A tryptophan on a helix marks this site, with aliphatic side chains and an arginine following it along the helix and acidic residues on the neighbouring strands and loop. The target is a putative nucleotidyl transferase from the Stenosarchaea group, and the binder is a nanobody (VHH). Every structure and every verdict on binding here comes from computation, not measurement.

Target sequence: MEQITDKKVKDWIDRFLAVIKEKYSPEKVLLFESRARGDNLIDSDVDLIIMSEKFEGINWLKRIRDVAVYWEGLVPLEPICYTPAEFEEKRR

Starting nanobody: QVQLVESGGGLVQPGGRLRLSCAASGFISRIIIMQWYRQSPGTERELVAAIHIRRGELDYGDSVKGRFTISRDNAKTTVYLEMNSLKPEDTATYYCSAFRSRRDYWGRGTQVTVSS

This is the structural model for those sequences.
């Protein structure tokens, strides 16, 4: 298969989230999808907010890089990693 | 896919100042993090500074905290490294890096030499 489809993107997300659930036990994950539909994928993104207490004490740069290694998709991933407390403060 | 061009390096006296620039081009949408690394001969590359492009979060290596400042120009996806109070131990090749998805892209580097 030479084309990227919604099913392929969903498969990549599902596999990624399975690893994230195991490694970080997140309290919440918010998915924001901007992927264009169809056989030709141009400038598609996967945006995720991952909320886990396990990020406590870990520098923001390390959080993003550590999480991104589990992404297998051919479209760009943009993870944002917060503790639940940090997320609540940023929302206010 | 991503091309990075550093500029602004040179020879400067101890206590001096320099400003490095890194311009990103090519397929630059969704660059997440831009970074400066440096390397002296016989040593490993070390992180100097990092900035999250969309959020503006910053990180610095311990040896440069308080002396160096990373910033960005949102209009052109250019990052800067303002280097103040330069010391001979800051002498190195400085590399710009972009983290896009899970891949790092690297520039060719610019030389900074701090010597009297």
């Amino acid at each position: 298969m030479e084309q990227i489809t919604d099913k392929k993107v969903k498969d990549w997300i599902d596999r990624f989230l399975a690893v994230i659930k195991e490694k970080y036990s997140p309290e919440k994950v918010l998915l924001f999808e901007s992927r264009a539909r169809g056989d030709n994928l141009i400038d598609s993104d996967v945006d995720l907010i991952i909320m886990s207490e396990k990020f406590e004490g870990i520098n923001w740069l390390k959080r993003i890089r550590d999480v991104a290694v589990y992404w297998e998709g051919l479209v760009p991933l943009e993870p944002i990693c917060y503790t639940p407390a940090e997320f609540e403060e940023k929302r206010r | 896919q991503v091309q990075l061009v550093e500029s602004g390096g040179g020879l400067v006296q101890p206590g001096g100042r320099l400003r490095l620039s890194c311009a990103a081009s090519g397929f630059i949408s969704r660059i997440i993090i831009m970074q400066w690394y440096r390397q002296s001969p016989g040593t490993e590359r070390e992180l100097v500074a990092a900035i999250h492009i969309r959020r503006g979060e910053l990180d610095y290596g311990d040896s440069v905290k308080g002396r160096f400042t990373i910033s960005r120009d949102n209009a052109k996806t250019t990052v800067y490294l303002e280097m103040n109070s330069l010391k001979p131990e800051d002498t190195a090749t400085y590399y710009c890096s972009a983290f896009r998805s899970r891949r790092d892209y690297w520039g060719r580097g610019t030389q900074v030499t701090v010597s009297s």

Numbering runs sequentially along each chain, not by an antibody scheme. Each candidate is made from the working design, the best so far, and compared with it. All edits are to the binder.

## Candidate 1

Bearing F27->V, D59->P, R100->N and D104->L, the binder is predicted to bind far less strongly. No reliable pose emerges. In the starting design, CDR2's D59 rests against target W60 and CDR3's D104 forms a salt bridge with target R65, while F27 and R100 make little or no contact. Leucine cannot keep that bridge and proline may distort the backbone, but neither is tested alone.

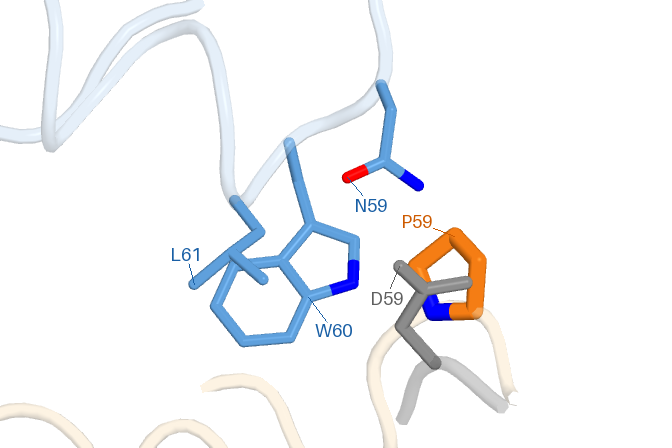
D59->P, laid onto the starting pose near target N59, W60 and L61, with the old side chain gray, the new one orange and target residues blue. Throughout, dashed lines are the polar contacts of just the one model drawn; the text follows the consensus of the predictions, so the two can differ.

## Candidate 2

Our model suggests that L58->F with R102->Y hinders recognition of the target. In CDR2, L58 makes a backbone hydrogen bond to target W60, whereas F58 only grazes it. In CDR3, Y102 keeps the arginine's packing on target A68 and W71, adds L77, and moves its hydrogen bond from the backbone of W71 to that of L77. The extra reach may not repay the loosened hold on W60.

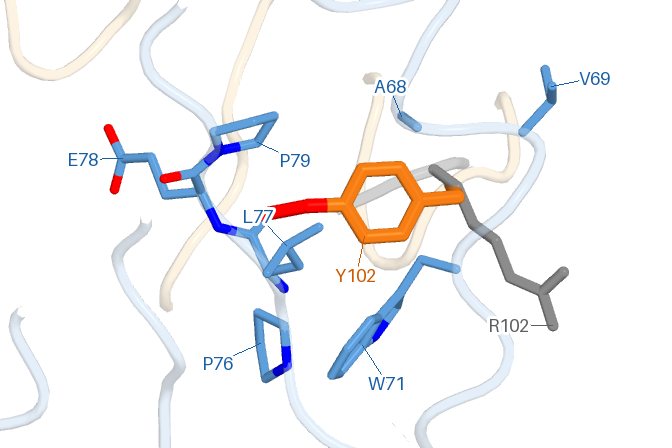
R102->Y near target A68, W71 and L77.

## Candidate 3

I32->Y with D104->E has essentially no effect on predicted binding. The CDR1 tyrosine lies against target E78 as the isoleucine did, and E104 keeps the salt bridge to target R65. Binder R100 also settles against target P76. Both edited positions keep their jobs, which plausibly explains the tie, and the starting design stays.

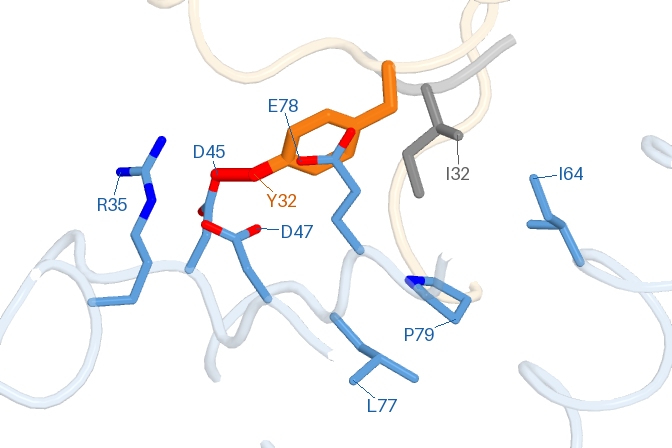
I32->Y near target D45, D47 and E78.

## Candidate 4

With H52->P and R55->H in CDR2, the binder is expected to bind less strongly, and its pose becomes uncertain. H52 had packed against target W60. R55 had touched target I80 and hydrogen-bonded to Y82, though close to the like charge of K90. Proline removes an aromatic ring and restricts the backbone, a possible cause that cannot be separated from the other edit.

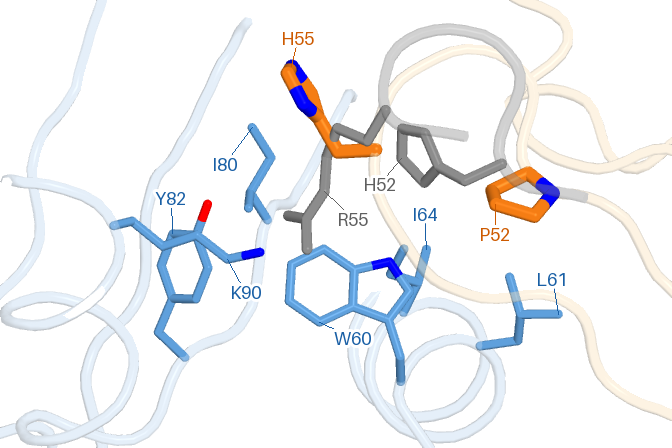
R55->H and H52->P near target W60, I80, Y82 and K90.

## Candidate 5

The model suggests that R30->H, E57->N, S101->T and R102->N together enhance recognition. CDR1's R30 had salt bridges to target D45, D47 and E78. H30 gives them up, hydrogen-bonding to D45 and staying against P76. In CDR2, N57 touches target W60 as the glutamate did.

In CDR3, T101 packs on target P76, which the serine only brushed, and N102 keeps the contact with A68 and the hydrogen bond to the W71 backbone. Compact, neutral side chains may suit this surface, though no single edit can claim the gain. All four enter the working design.

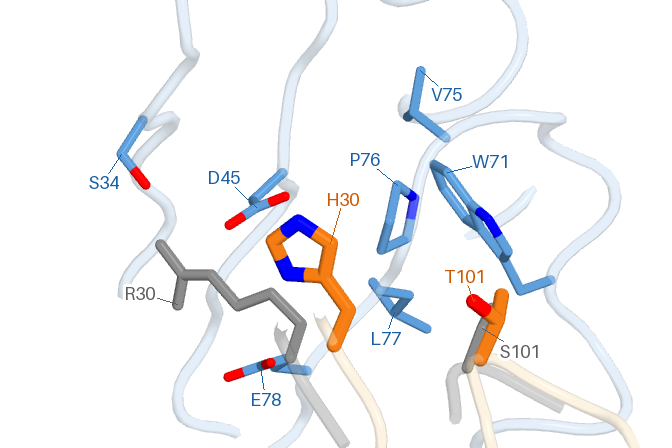
R30->H and S101->T near target D45, P76 and E78.

## Candidate 6

H30->R with R54->T leaves predicted binding about the same. R30 regains salt bridges to target D47 and E78, while CDR2's position 54 loses its bridge to E78 and makes no steady contact. One arginine may simply be standing in for the other at this acidic patch. The working design keeps H30 and R54.

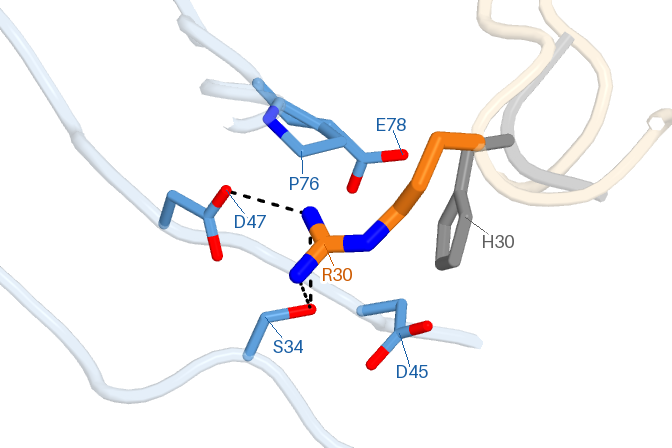
H30->R near target D45, D47, P76 and E78.

## Candidate 7

Carrying F99->Y and T101->R in CDR3, the binder is predicted to bind less strongly. Y99 stays against target R65 but leaves A68, and R101 only skims L74 and P76 where the threonine sat against P76. Binder I32 loses target E78, and N102 shifts its hydrogen bond from the W71 backbone to that of A68. A long, charged side chain at 101 may fit this largely nonpolar stretch poorly.

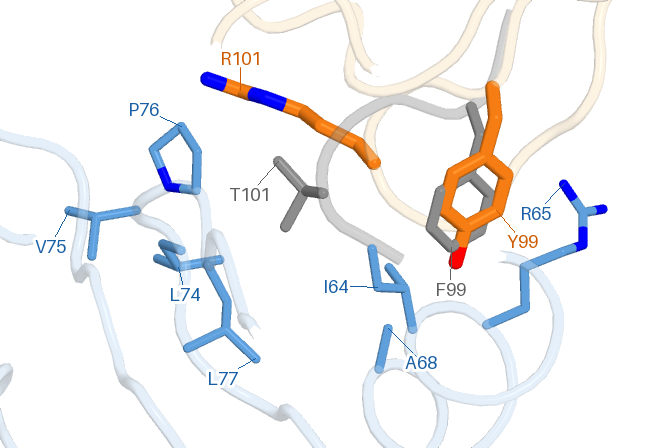
T101->R and F99->Y near target R65, A68, L74 and P76.

## Candidate 8

Our model suggests that I33->V with D59->L enhances recognition. The aspartate touched only target W60, whereas L59 spans target N59, W60 and L61, putting a nonpolar side chain against a hydrophobic patch. CDR1's smaller V33 keeps W60 and L61 but releases I64, which binder F99 picks up. Framework L47 now meets target L61, and binder A50 moves from L61 to W60. The pair seems to let the helix seat better, and both edits are carried forward.

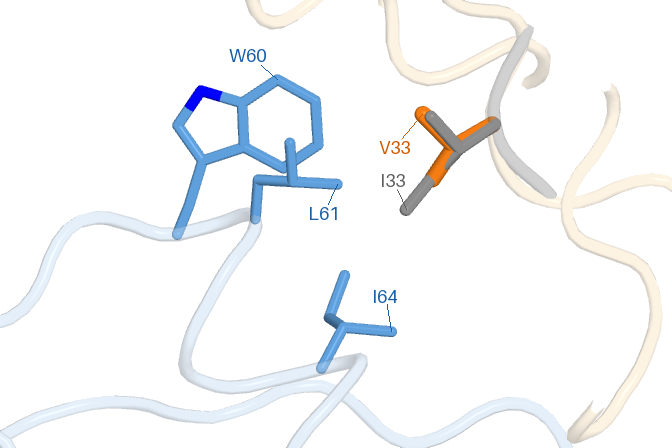
I33->V near target W60, L61 and I64.

## Candidate 9

I32->M with T101->V makes no clear difference to predicted binding. M32 keeps target E78 and extends to I64, while V101 gives up the packing on P76 and only brushes A68 and W71. A small gain may offset a small loss, or neither may matter much. Neither edit is kept.

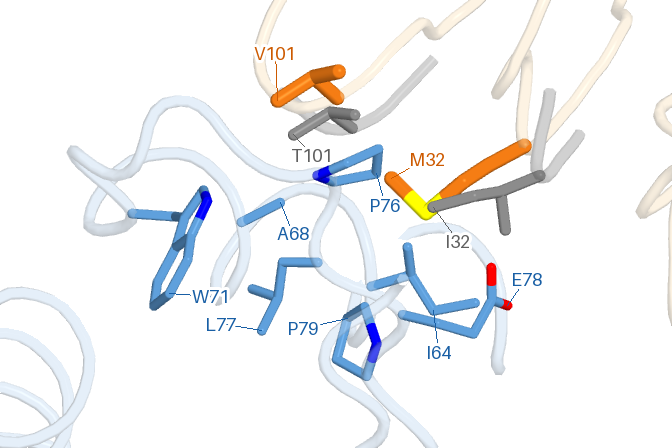
I32->M and T101->V near target I64, W71, P76 and E78.

## Candidate 10

Bearing R55->L and R100->I, the binder is predicted to bind more strongly. L55 packs on target I80 as the arginine did, but is a better chemical match and carries no positive charge near target K90. Position 100 has no steady contact before or after. Its neighbour T101, however, now lies against target L77 and hydrogen-bonds to its backbone, so an indirect effect on CDR3 is possible. Both edits join the working design.

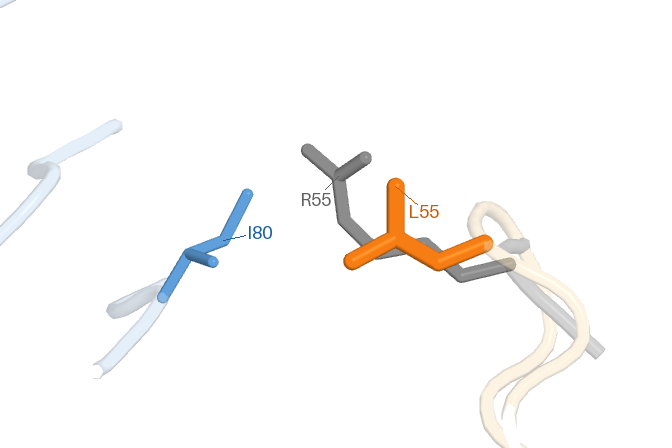
R55->L beside target I80.

## Candidate 11

The model suggests that H52->Q, N57->K, F99->P and D104->E severely hinder recognition. Q52 and K57 still touch target W60, Q52 adds I64 and a hydrogen bond to E78, and E104 still pairs with R65. The losses lie in CDR3. P99 keeps R65 but lacks the phenylalanine's contacts with I64 and A68, and binder T101 comes away from target P76 and L77. Proline reshaping the loop is a reasonable, unproven explanation.

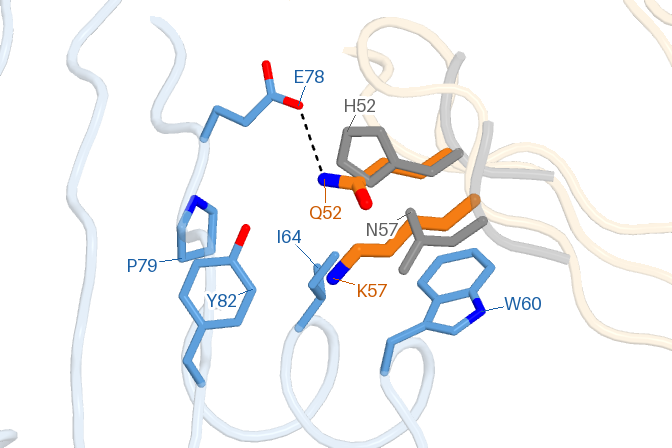
H52->Q and N57->K near target W60, I64 and E78.

## Candidate 12

H30->Y, A50->M, T101->D and D104->E greatly weaken predicted binding, leaving no trustworthy pose. In the working design, H30 touches target S44 and P76, A50 sits against W60, and T101 against W71, P76 and L77. Extra bulk at 30 or 50, or charge at 101, could each disturb the fit. E104 is a less likely cause, since candidate 3 tolerates it.

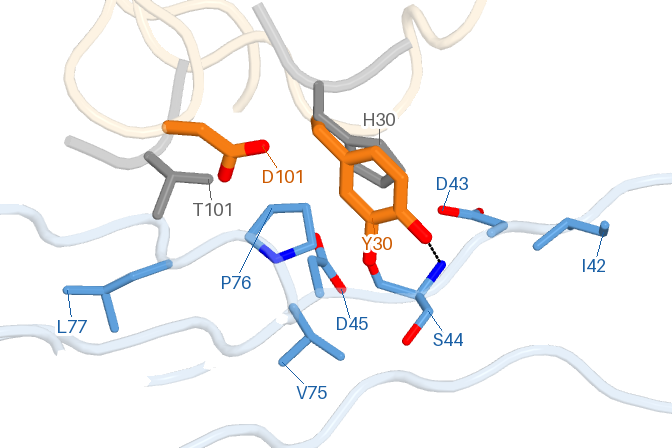
H30->Y and T101->D near target S44, D45, P76 and L77.

## Candidate 13

With Q35->E and F99->Y, the binder is expected to bind with much the same strength. CDR1's position 35 turns a hydrogen bond to target R65 into a salt bridge. Y99 loses target I64 and A68, and binder N102 again switches from the W71 backbone to that of A68. The new charge pair may offset the lost packing, or tyrosine may cost little, which would point to R101 in candidate 7. The working design stays.

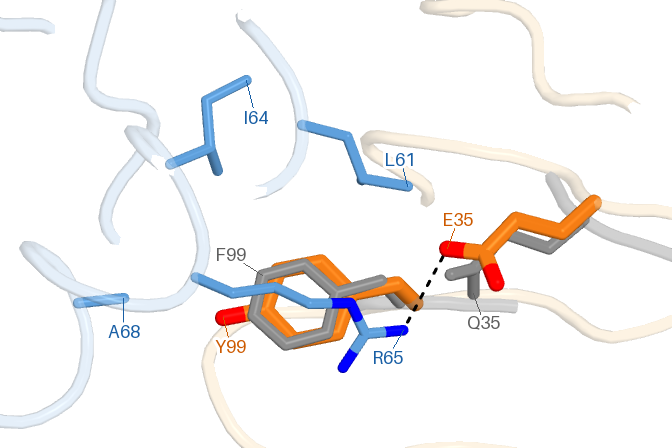
F99->Y and Q35->E near target I64, R65 and A68.

## Candidate 14

Our model suggests that L58->R with T101->D strongly hinders recognition. R58 preserves the backbone hydrogen bond to target W60. D101 still hydrogen-bonds to the L77 backbone but no longer packs on target W71, P76 or L77. A carboxylate probably suits those nonpolar residues poorly, although a cost from R58 cannot be excluded.

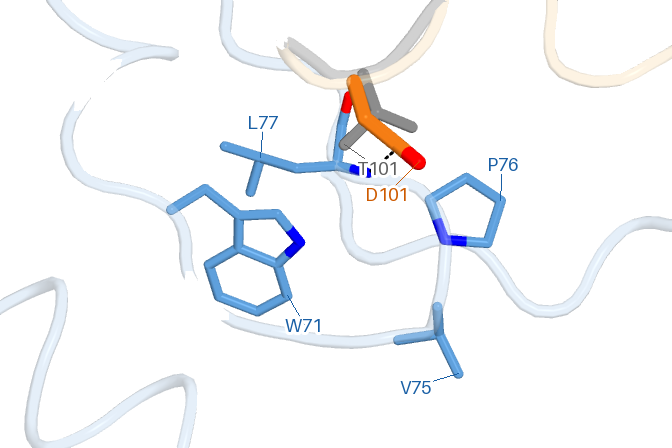
T101->D near target W71, V75, P76 and L77.

## Candidate 15

H30->K, V33->L, R54->W and D104->M sharply weaken predicted binding. K30 gains salt bridges to target D43 and D45, but W54 and M104 make no steady contact, so the bridges to D47, E78 and R65 disappear. L33 reaches target I64 and R65, while binder F99 loses I64. Both the broken charge pairs and crowding at the helix may contribute.

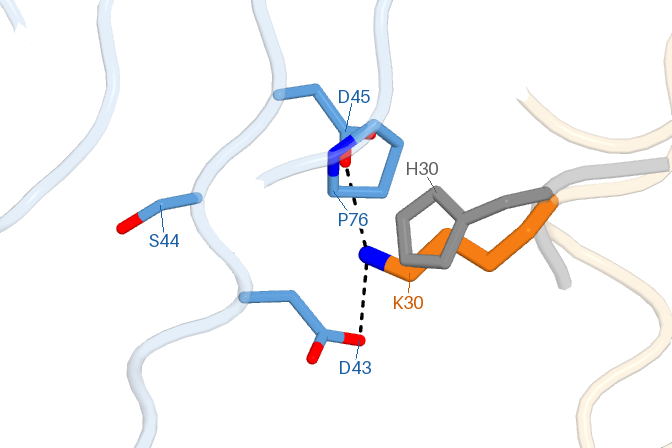
H30->K near target D43, S44, D45 and P76.

## Candidate 16

Bearing V33->I and T101->A, the binder is predicted to bind less strongly. I33 regains target I64 as binder F99 loses it, echoing L33 and suggesting that the two positions compete for this space. A101 has no hydroxyl to offer the target L77 backbone and only grazes W71, P76 and L77. Either edit could account for the decline.

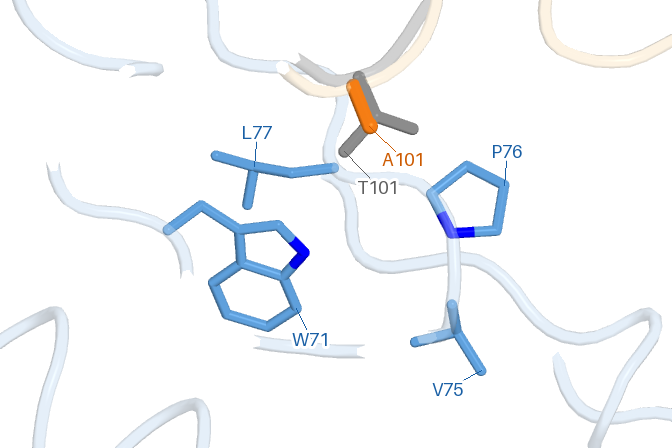
T101->A near target W71, P76 and L77.

## Candidate 17

The model suggests that I32->R with L59->N hinders recognition. R32 forms salt bridges with target D45 and E78, but binder R54 loses its bridge to D47, perhaps because the arginines compete. The binder's N59 hydrogen-bonds to the target's N59 and keeps W60, yet loses L61, and binder A50 leaves W60. The new polar contacts apparently do not pay for those they displace.

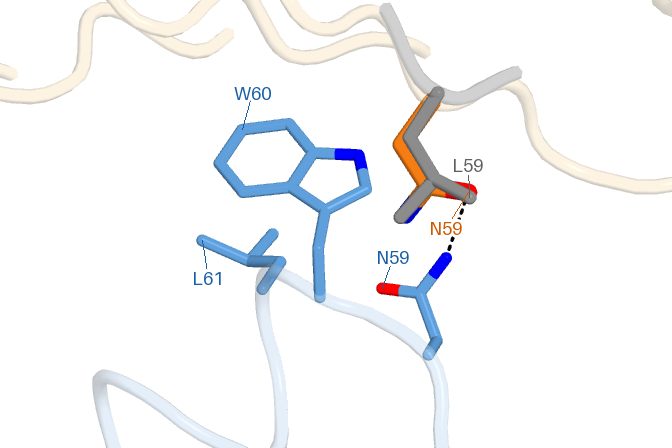
L59->N near target N59, W60 and L61.

## Candidate 18

I32->L with L59->A has no appreciable effect on predicted binding. L32 keeps target E78, while A59 touches only W60. Binder A50 loses target W60, F99 loses I64, and T101 loses its hydrogen bond to L77. The contacts do not explain the tie, which cautions against treating L59 or that hydrogen bond as essential. The working design stays.

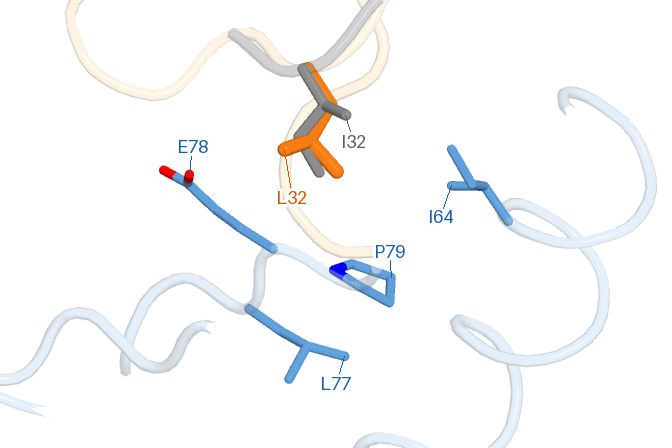
I32->L near target I64, L77, E78 and P79.

## What the predictions favor

The best design is candidate 10, carrying R30->H, I33->V, R55->L, E57->N, D59->L, R100->I, S101->T and R102->N. It is predicted to bind far better than the start, with a confidently modelled interface.

Final nanobody: QVQLVESGGGLVQPGGRLRLSCAASGFISHIIVMQWYRQSPGTERELVAAIHIRLGNLLYGDSVKGRFTISRDNAKTTVYLEMNSLKPEDTATYYCSAFITNRDYWGRGTQVTVSS

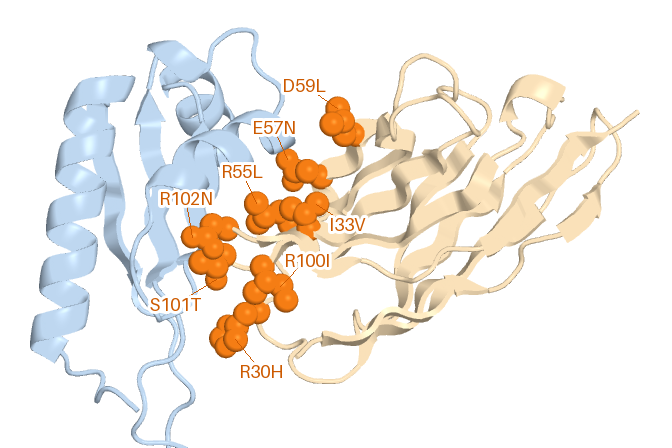
The whole final complex, with the target pale blue, the binder pale orange and side chains that differ from the start as orange spheres.

Because edits always come in groups, these preferences are inferences. The predictions favor close, uncharged packing around target W60 and L61, supplied by binder V33, L47, A50, H52, N57 and L59, with a backbone hydrogen bond from L58. Position 59 does well as leucine and tolerates alanine. A small side chain at 33 seems to leave target I64 to an aromatic ring at 99, and leucine at 55 suits target I80.

Along target A68, W71, P76 and L77, the predictions favor compact, neutral residues that can hydrogen-bond to the backbone, as binder T101 and N102 do, with H30 covering P76 as well. Charge belongs where it has a partner: an acid at binder 104 for target R65, and an arginine, here at 54, for target D47 and E78. Additional salt bridges bring no evident gain, and position 32 accepts several bulky uncharged residues.

The features to avoid, each seen only in candidates with weaker predicted binding, are proline at binder 52, 59 or 99, a charge at 101, a nonpolar residue at 104, and replacement of L58 by phenylalanine or arginine.